The target is a nuclear transport factor 2 family protein from Xanthomonadaceae.

Target sequence: MAPDAASEPVVIRNYVNVLLRPDRTLSDAFWRGGTAGSHPDDQVLRAIPNLRTLRVDTASPIARDTAVPSRLREVPVRVRAVTAEDILYYDGWYRLEPRADGSGWEITGASLQPVLR

Starting antibody Fv, with the heavy chain (HC) and light chain (LC) each numbered sequentially: VH: QVQLQQSGPGLVKPSQTLSLTCGISGDSINNDGAFWNWLRQSPSRGLEWLGRTMADEEQINDYAVSMKSRITINPDTSRNQFSLQLNSVTPEDTAVYYCARRHYEQTRYGRRVSEVWGRGTLVTVSS VL: QSVLTQPPSASGTPGQRVTISCSGSSSNVGFSTVNWYQQVPGKPPKLLIYYNDQRPSGVSDRFSGSKSGTSASLAISGLQSEDEADYYCEAADKSTGLWVFGGGTKLTVL

Modelled complex:
Amino acid sequence: MAPDAASEPVVIRNYVNVLLRPDRTLSDAFWRGGTAGSHPDDQVLRAIPNLRTLRVDTASPIARDTAVPSRLREVPVRVRAVTAEDILYYDGWYRLEPRADGSGWEITGASLQPVLR
Amino acid sequence: QVQLQQSGPGLVKPSQTLSLTCGISGDSINNDGAFWNWLRQSPSRGLEWLGRTMADEEQINDYAVSMKSRITINPDTSRNQFSLQLNSVTPEDTAVYYCARRHYEQTRYGRRVSEVWGRGTLVTVSS
Amino acid sequence: QSVLTQPPSASGTPGQRVTISCSGSSSNVGFSTVNWYQQVPGKPPKLLIYYNDQRPSGVSDRFSGSKSGTSASLAISGLQSEDEADYYCEAADKSTGLWVFGGGTKLTVL
């Protein structure tokens, strides 16, 4: 892993920041394979209509493998989406793994569920 | 039971600032499932949405494009209320002004929306 | 001129079904869901329909909503004298901020 690579929470925050943009090539680049179309887990946030703002709170990454240093991280998240019409809350996680070239972390999965209120 | 109590002067001179306050009972201004709205209604222009606030660390405000240059909506967490200020008023601003809470809830059966409205305040802009 | 267009009046007799239309554009009705409000004279508006066709708690199932393309419709079945009121549609609009309203429809029960 490059010493100046963004941390797992920073990668998630940067990903969420580009989801507000209509150009999906920016957000796709965060996903393994460079396309979110092959990752059905991605649709939770990408499919929110009329999105005005996104806010993500991250918790400390959780190692989900036995490697040292870890190569499989899960970042717990809470997302608030404000749309033209709604306020939506989700809890869940993003899964991250090292990029093949060692330049940083890439997203390989997500699970987000609506928060009951 | 959530209730909204409006207060403010009913007569404002042209070029002055219209100021109204909406007090909240039975809920908190900090309810993160709610937007707090100001609207108005007149015979000539009908029902108009003016803007909304969501009390938050960063305070999320949206205003009607036609009103952006003159309007401010502020939450007041210590008094559990929110205010409307409309600058540089003209007789065209004569209307009944309403505050309203729009509340969003996620249930196991889907999303639900409910609203509570204040009773309205007639504001006349005249010399 | 209202952003959303409604007929200025409608009428029906008790027991009939009445519909009220709301015409918009791709930037509002075609963009967002549509809400409907009932306003009895002297009272504030009351939310009647949200998300095109959903009713808040306490609203009779005689009221129903629908949307197709850039138009929406409110239907009132089993018309009663208490339904005499003004009715407004509302949608989010990309160009004017958020919420815009129709000009309103005065429903008379004959």
């Amino acid at each position: 892993m490059a010493p100046d690579a963004a941390s797992e929470p920073v990668v998630i925050r940067n990903y969420v920041n580009v989801l507000l943009r209509p150009d999906r090539t920016l957000s796709d680049a965060f996903w393994r394979g460079g396309t979110a179309g092959s990752h059905p887990d991605d649709q939770v946030l990408r499919a929110i209509p009329n999105l005005r703002t996104l806010r993500v709170d991250t918790a400390s990454p959780i190692a989900r493998d036995t490697a040292v240093p870890s190569r499989l991280r899960e970042v717990p998240v809470r997302v608030r989406a404000v749309t033209a019409e709604d306020i939506l809350y989700y809890d869940g996680w993003y899964r991250l793994e090292p990029r093949a070239d060692g330049s940083g972390w890439e997203i390989t999965g997500a699970s987000l569920q609506p928060v009951l209120r | 039971q959530v209730q909204l109590q409006q207060s403010g002067p009913g007569l404002v001179k042209p070029s002055q600032t219209l100021s109204l306050t909406c007090g909240i009972s039975g809920d908190s201004i900090n309810n993160d499932g709610a937007f707090w709205n100001w609207l108005r209604q007149s015979p000539s222009r009908g029902l108009e949405w003016l803007g909304r606030t969501m009390a938050d660390e960063e305070q999320i405000n949206d205003y009607a494009v036609s009103m952006k240059s003159r309007i401010t909506i502020n939450p007041d967490t210590s008094r559990n209320q929110f205010s409307l200020q409309l600058n540089s008023v003209t007789p065209e601003d004569t209307a009944v002004y309403y505050c309203a809470r729009r509340h969003y809830e996620q249930t196991r059966y889907g999303r639900r929306v409910s609203e509570v409205w204040g009773r309205g305040t007639l504001v006349t802009v005249s010399s | 001129q209202s952003v959303l267009t409604q007929p200025p009046s409608a009428s029906g007799t008790p027991g009939q079904r009445v519909t009220i239309s709301c015409s918009g554009s791709s930037s509002n009705v075609g963009f967002s869901t549509v809400n409907w409000y009932q306003q009895v004279p002297g009272k504030p508006p009351k939310l009647l329909i949200y998300y095109n066709d959903q009713r808040p708690s306490g609203v009779s199932d005689r009221f129903s909503g629908s949307k197709s393309g850039t138009s929406a419709s409110l239907a009132i079945s089993g018309l009663q004298s208490e339904d005499e009121a003004d009715y407004y549609c509302e949608a989010a609009d990309k160009s004017t901020g958020l919420w815009v309203f129709g000009g309103g429809t005065k429903l008379t029960v004959l």

All structures and binding effects here are model predictions, and experiments might show something different.

## Variant 1: HC R52W

The HC R52W variant was predicted to perform far worse than the parent sequence, at this point the starting design. The CDR-H2 arginine sat near the target's own R52, so removing a like charge might have seemed helpful. With tryptophan, however, no reliable pose emerged, perhaps because a rigid indole could not fit where the flexible arginine had.

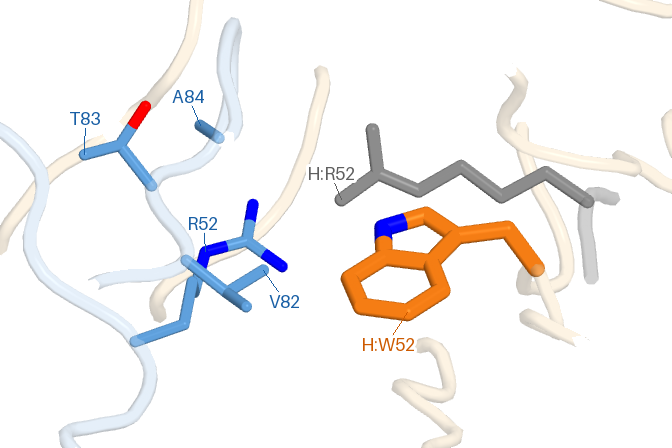
HC R52W near target R52, V82, T83 and A84, with the old side chain gray, the new one orange and target residues blue. In every panel, a dashed line is a polar contact in that particular model; the discussion ignores those that don't recur across predictions.

## Variant 2: LC T33P

Under LC T33P, predicted binding was much worse. This CDR-L1 residue had hydrogen-bonded through its backbone to target E85, and the variant could not be placed with confidence. Proline lacks an amide hydrogen and constrains the loop, either of which could have broken that bond.

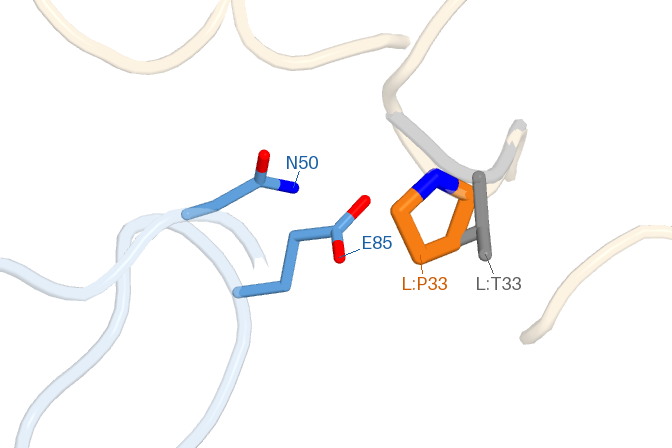
LC T33P laid onto the parent pose, with target N50 and E85.

## Variant 3: LC Y51S

The LC Y51S change sharply decreased predicted affinity. The CDR-L2 tyrosine had both packed against target D86 and hydrogen-bonded to it, whereas the variant had no dependable binding mode. Serine keeps a hydroxyl but probably lacked the reach, and it offers no ring for packing.

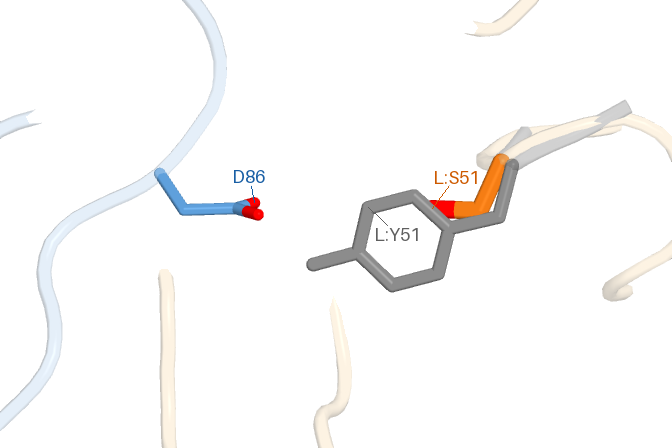
LC Y51S beside target D86.

## Variant 4: LC T33N

The LC T33N variant was predicted to outperform the parent sequence. Asparagine kept the backbone bond to target E85 and added a side-chain hydrogen bond and packing against it. An amide is a natural donor to a carboxylate, which likely explains the gain. Elsewhere, HC R52 picked up hydrogen bonds to the backbone of target T83 and A84. The change was carried forward.

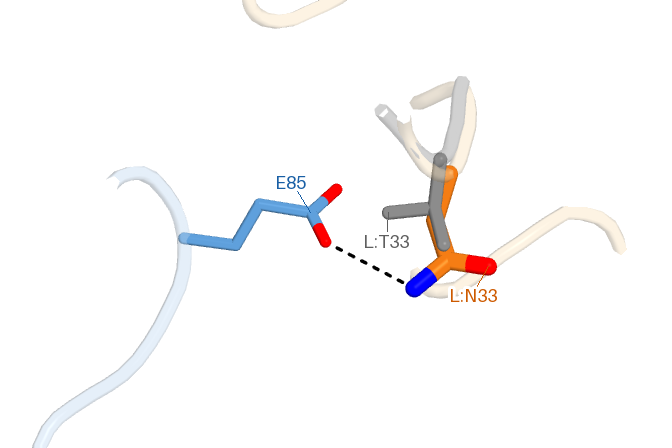
LC T33N beside target E85.

## Variant 5: HC Y104D/R111F, LC Y51D

With HC Y104D/R111F and LC Y51D, modelled binding was far worse, and the pose was uncertain. In CDR-H3, Y104 had lain across target E85, D86 and I87, while R111 had formed a salt bridge with D86 and packed against L88. LC Y51 had also bonded to D86. Removing a positive charge and adding negative ones around this acidic patch plausibly caused repulsion, though no single change could be blamed.

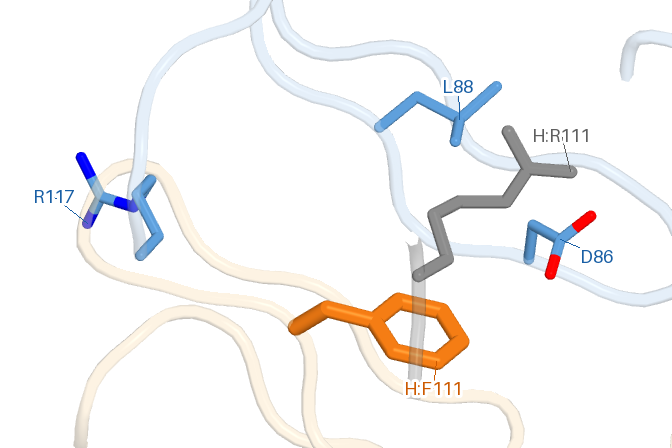
HC R111F laid onto the parent pose, with target D86, L88 and R117.

## Variant 6: HC F35M/Y104L, LC Y51I

Together, HC F35M/Y104L and LC Y51I lowered predicted affinity. In CDR-H1, M35 still touched target I87 but traded V82 for D86. HC L104 kept only the packing on D86, and LC I51 made no lasting contact. Despite small gains and losses elsewhere, the pattern suggested that these aliphatic side chains covered the surface less well than the rings had.

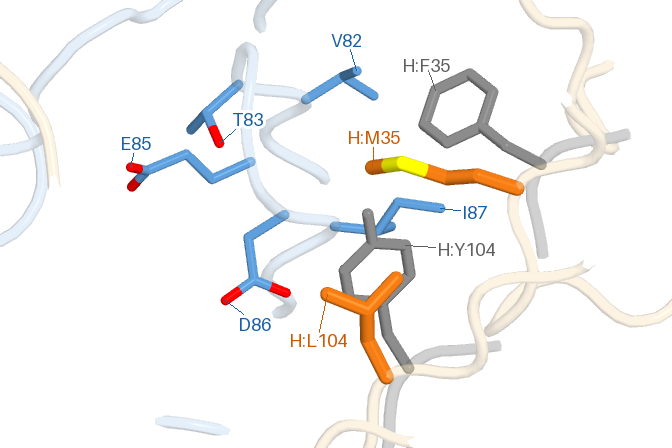
HC Y104L/F35M with target V82, T83 and E85 to I87.

## Variant 7: HC R52Y/R108K, LC A92P

The variant carrying HC R52Y/R108K and LC A92P fell far below the parent sequence in the predictions and had no credible pose. HC R108 had only grazed target L116, and LC A92 had only grazed A84 and E85. Losing the bonds from HC R52 to the target's T83 and A84 backbone was a likely cause, although proline could also have distorted CDR-L3.

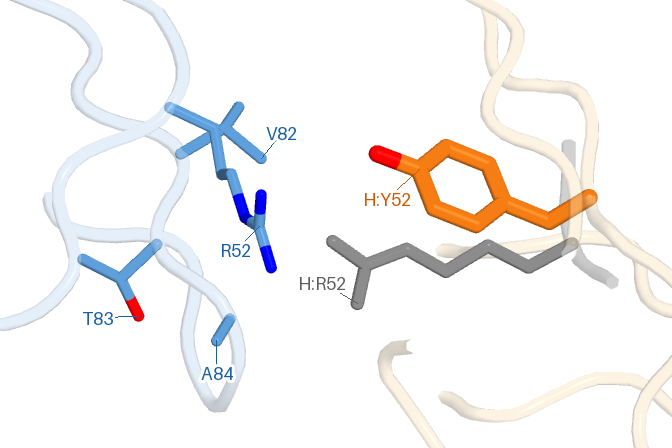
HC R52Y near target R52, V82, T83 and A84.

## Variant 8: HC E58Y

Under HC E58Y, computed binding was worse, and the complex was not confidently resolved. This CDR-H2 glutamate had made only marginal contact with target R55 and R80, so direct contacts explained little. Its charge may have complemented those arginines from a distance.

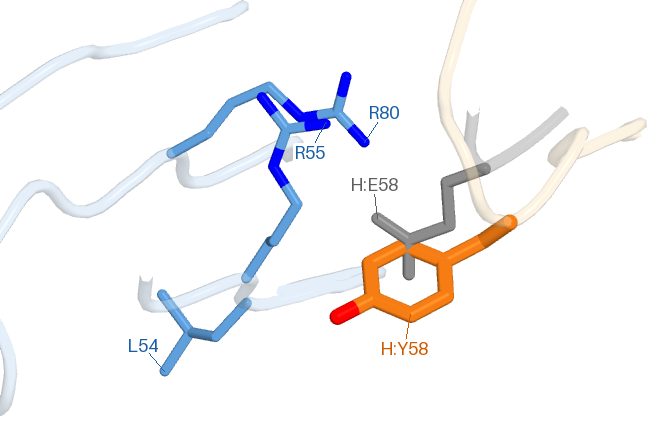
HC E58Y laid onto the parent pose, with target L54, R55 and R80.

## Variant 9: HC M54L

The HC M54L change increased predicted affinity and joined the parent sequence. Leucine packed against target R80 and I87 just as methionine had, so no new contact accounted for the gain. A branched, less flexible hydrophobe may simply have filled this CDR-H2 site at a lower entropic cost.

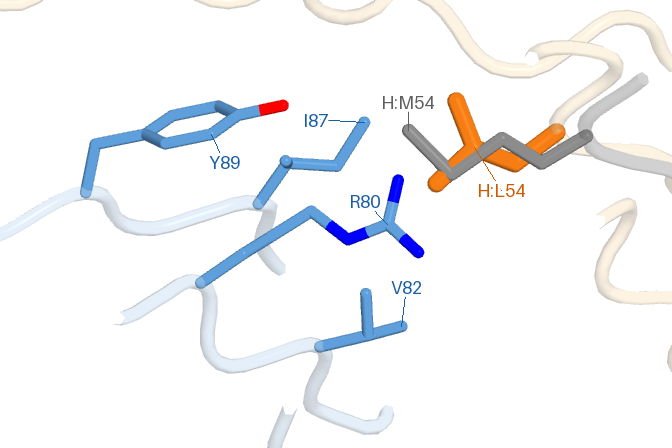
HC M54L among target R80, V82, I87 and Y89.

## Variant 10: HC D32L/R52V, LC Y51K

The combination of HC D32L/R52V and LC Y51K was predicted to do far worse than the parent sequence, with no trustworthy pose. D32 in CDR-H1 had hydrogen-bonded to target Y89 and formed a salt bridge with R117, and leucine's side chain can do neither. HC V52 could not supply arginine's hydrogen bonds. LC K51 offered a charge suited to target D86, but any benefit was impossible to separate from these losses.

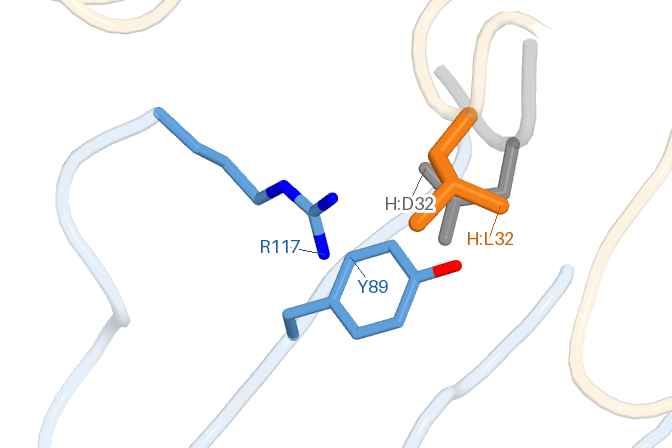
HC D32L laid onto the parent pose, with target Y89 and R117.

## Variant 11: HC I60K/R111I, LC L98K

Under HC I60K/R111I and LC L98K, predicted binding was much poorer and no pose was convincing. HC R111 had paired with target D86 and bonded to the I87 backbone, roles that isoleucine cannot fill. The lysines replaced hydrophobic contacts, HC I60 on target T53 and LC L98 on target R52 and A84. The latter may also have brought like charges together.

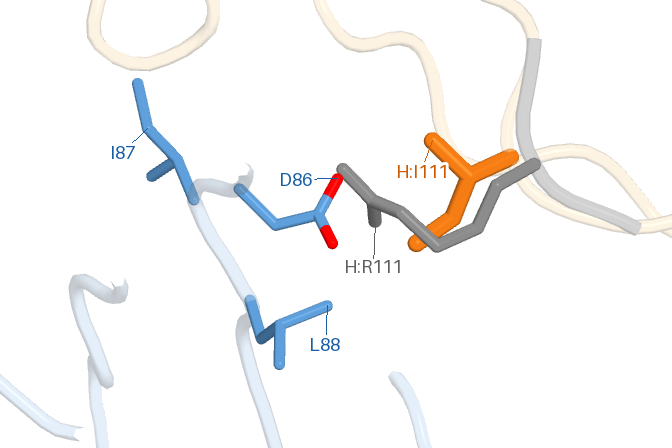
HC R111I laid onto the parent pose, with target D86, I87 and L88.

## Variant 12: HC Y104D

On its own, HC Y104D greatly reduced predicted affinity and left the pose undetermined. It removed the ring covering target E85 to I87, along with the hydrogen bond to the E85 backbone. It also put a carboxylate where target E85 and D86 would probably repel it. This change alone could therefore have accounted for the result in variant 5.

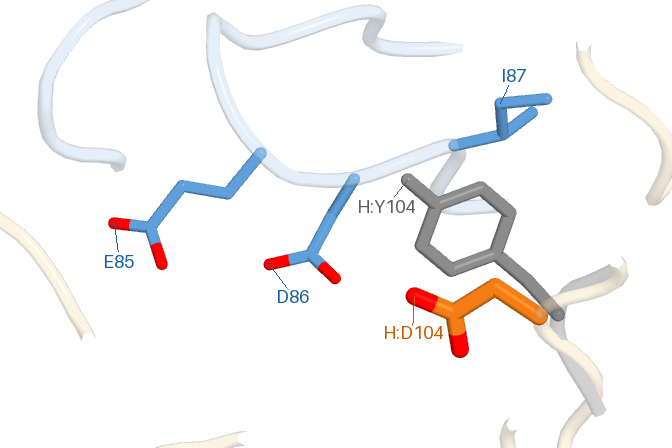
HC Y104D laid onto the parent pose, with target E85, D86 and I87.

## Variant 13: HC I60K, LC S32G/N33K

The variant with HC I60K and LC S32G/N33K was predicted to perform worse than the parent sequence. HC K60 still packed against target T53, but LC G32 hardly reached E85. LC K33 kept the backbone bond and packing to E85, yet lost asparagine's side-chain bond and formed no salt bridge. A looser hold on E85 seemed to outweigh new contacts from HC E57 to target R80 and from LC A92 to E85.

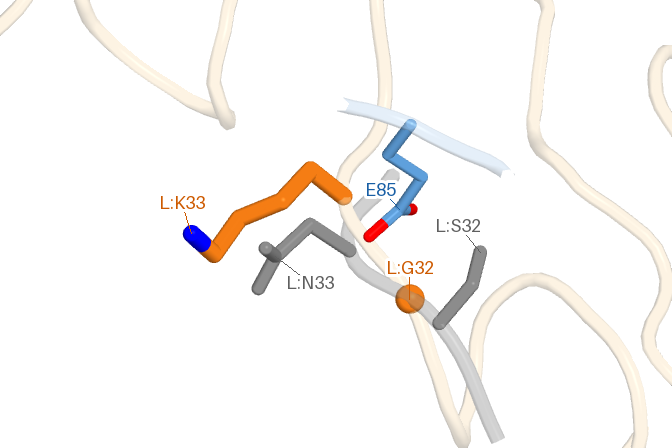
LC N33K/S32G beside target E85.

## Variant 14: LC A92L

Under LC A92L, modelled binding was far worse. Leucine packed against target A84, which alanine had scarcely touched, but the heavy chain gave up contacts. HC D56 lost its salt bridge to target R55, HC D32 lost its packing on Y89, and HC L54 moved from R80 to V82. The added bulk in CDR-L3 probably disturbed how the whole Fv sat.

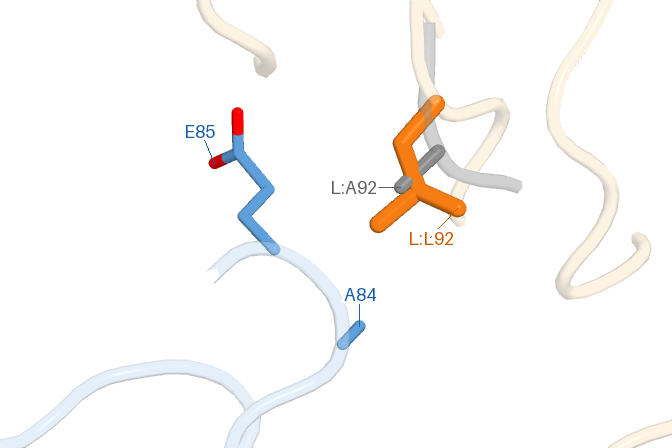
LC A92L beside target A84 and E85.

## Variant 15: HC G33N/Y104F, LC F31R

Together, HC G33N/Y104F and LC F31R raised predicted affinity, and all were carried forward. HC N33 packed against target R117, whereas glycine had only brushed I87. LC R31 replaced packing on target N50 with a hydrogen bond. HC F104 lost tyrosine's contacts with E85 but stayed on D86 and I87, suggesting that the ring mattered more than its hydroxyl.

HC F35 also gained packing on target D86, while HC L54 released R80 and LC S32 released E85. The improvement could not be assigned to any one change.

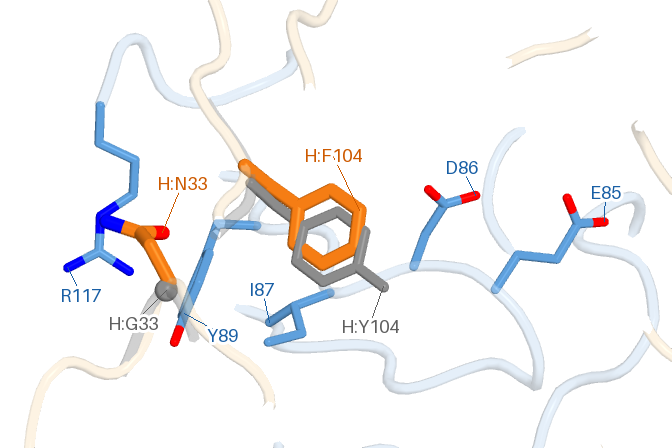
HC Y104F/G33N with target E85 to I87, Y89 and R117.

## Variant 16: HC R52Q/E105D/Q106L

The HC R52Q/E105D/Q106L variant performed far worse than the parent sequence in the predictions, and its pose shifted. Q52 kept the bond to the target's A84 backbone but not to T83, and D105 lost a faint contact with R117. Q106 had lain along target P114 to L116 and paired backbone to backbone with R117, whereas leucine packed only on Y89 and V115. HC D32 left Y89 and R117 for R55 and R80. The new contacts apparently did not make up for releasing the target's C-terminal end.

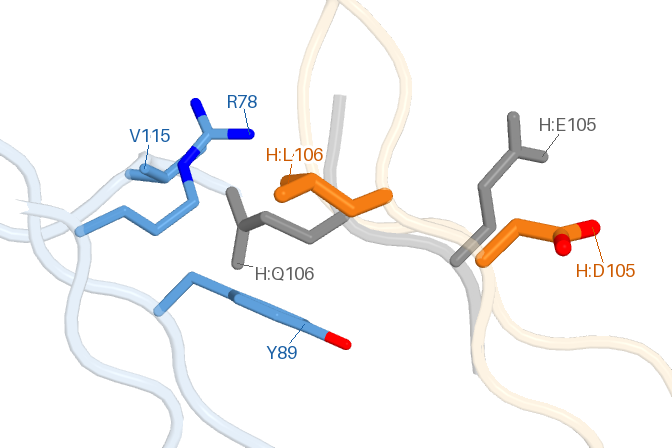
HC Q106L/E105D with the parent binder laid onto the new pose, near target R78, Y89 and V115.

## Variant 17: HC D32N/L54S, LC N33V

With HC D32N/L54S and LC N33V, predicted binding was much weaker. HC N32 made backbone bonds to target R80 and Y89 but lost the side-chain bond to Y89 and the salt bridge to R117. HC S54 no longer packed on I87, and LC V33 lost its hydrogen bonds to E85. HC N33 also came off target R117, and LC L98 off target R52. Any of these losses could have contributed.

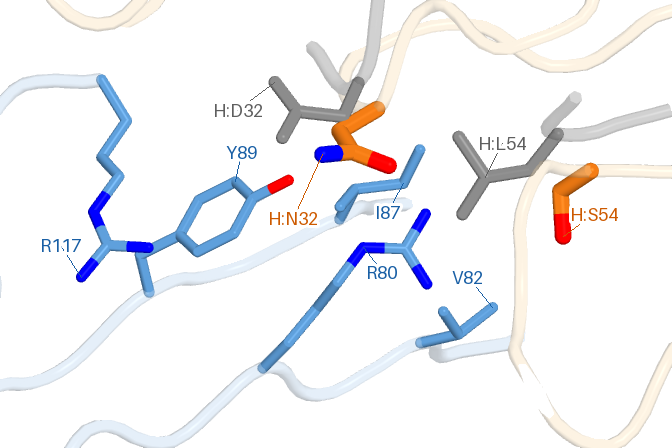
HC D32N/L54S among target R80, V82, I87, Y89 and R117.

## The resulting design

The best design was variant 15, carrying HC G33N/M54L/Y104F and LC F31R/T33N. It had a confidently modelled interface and was predicted to bind far better than the starting Fv.

Final sequence: VH: QVQLQQSGPGLVKPSQTLSLTCGISGDSINNDNAFWNWLRQSPSRGLEWLGRTLADEEQINDYAVSMKSRITINPDTSRNQFSLQLNSVTPEDTAVYYCARRHFEQTRYGRRVSEVWGRGTLVTVSS VL: QSVLTQPPSASGTPGQRVTISCSGSSSNVGRSNVNWYQQVPGKPPKLLIYYNDQRPSGVSDRFSGSKSGTSASLAISGLQSEDEADYYCEAADKSTGLWVFGGGTKLTVL

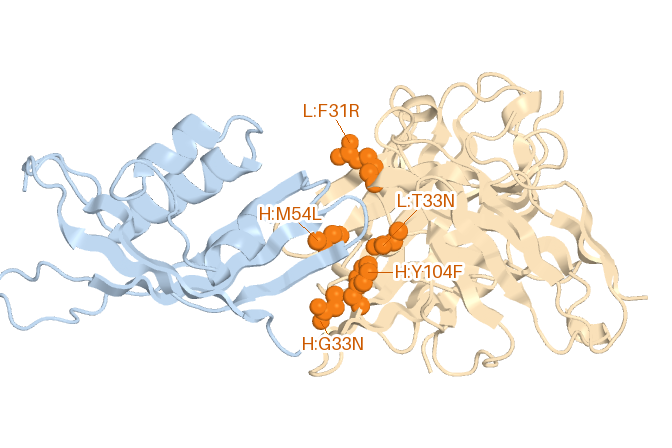
The final complex, with the target pale blue, the binder pale orange and the changed side chains as orange spheres.

## What the target wants

The predictions favored a close hold on target V82 to L88. Its acidic pair suited hydrogen-bond donors and a positive charge: asparagine at LC 33 for E85, and tyrosine at LC 51 and arginine at HC 111 for D86. The neighboring nonpolar surface suited rings at HC 35 and HC 104 and leucine at HC 54. Arginine at HC 52, bonded to the T83 and A84 backbone, was preferred despite the like charge nearby.

Around that core, the models favored acidic residues facing the target's arginines: HC D32 for R117, HC D56 and E58 for R55 and R80, and HC D62 for R52. HC Q106 held the target's C-terminal end, and LC L98 and W99 packed around A84 and E85, although several of these positions were changed only in combination or not at all.

The predictions argued against negative charge near target E85 and D86, proline at LC 33, a short side chain at LC 51, and added bulk at LC 92 or HC 52.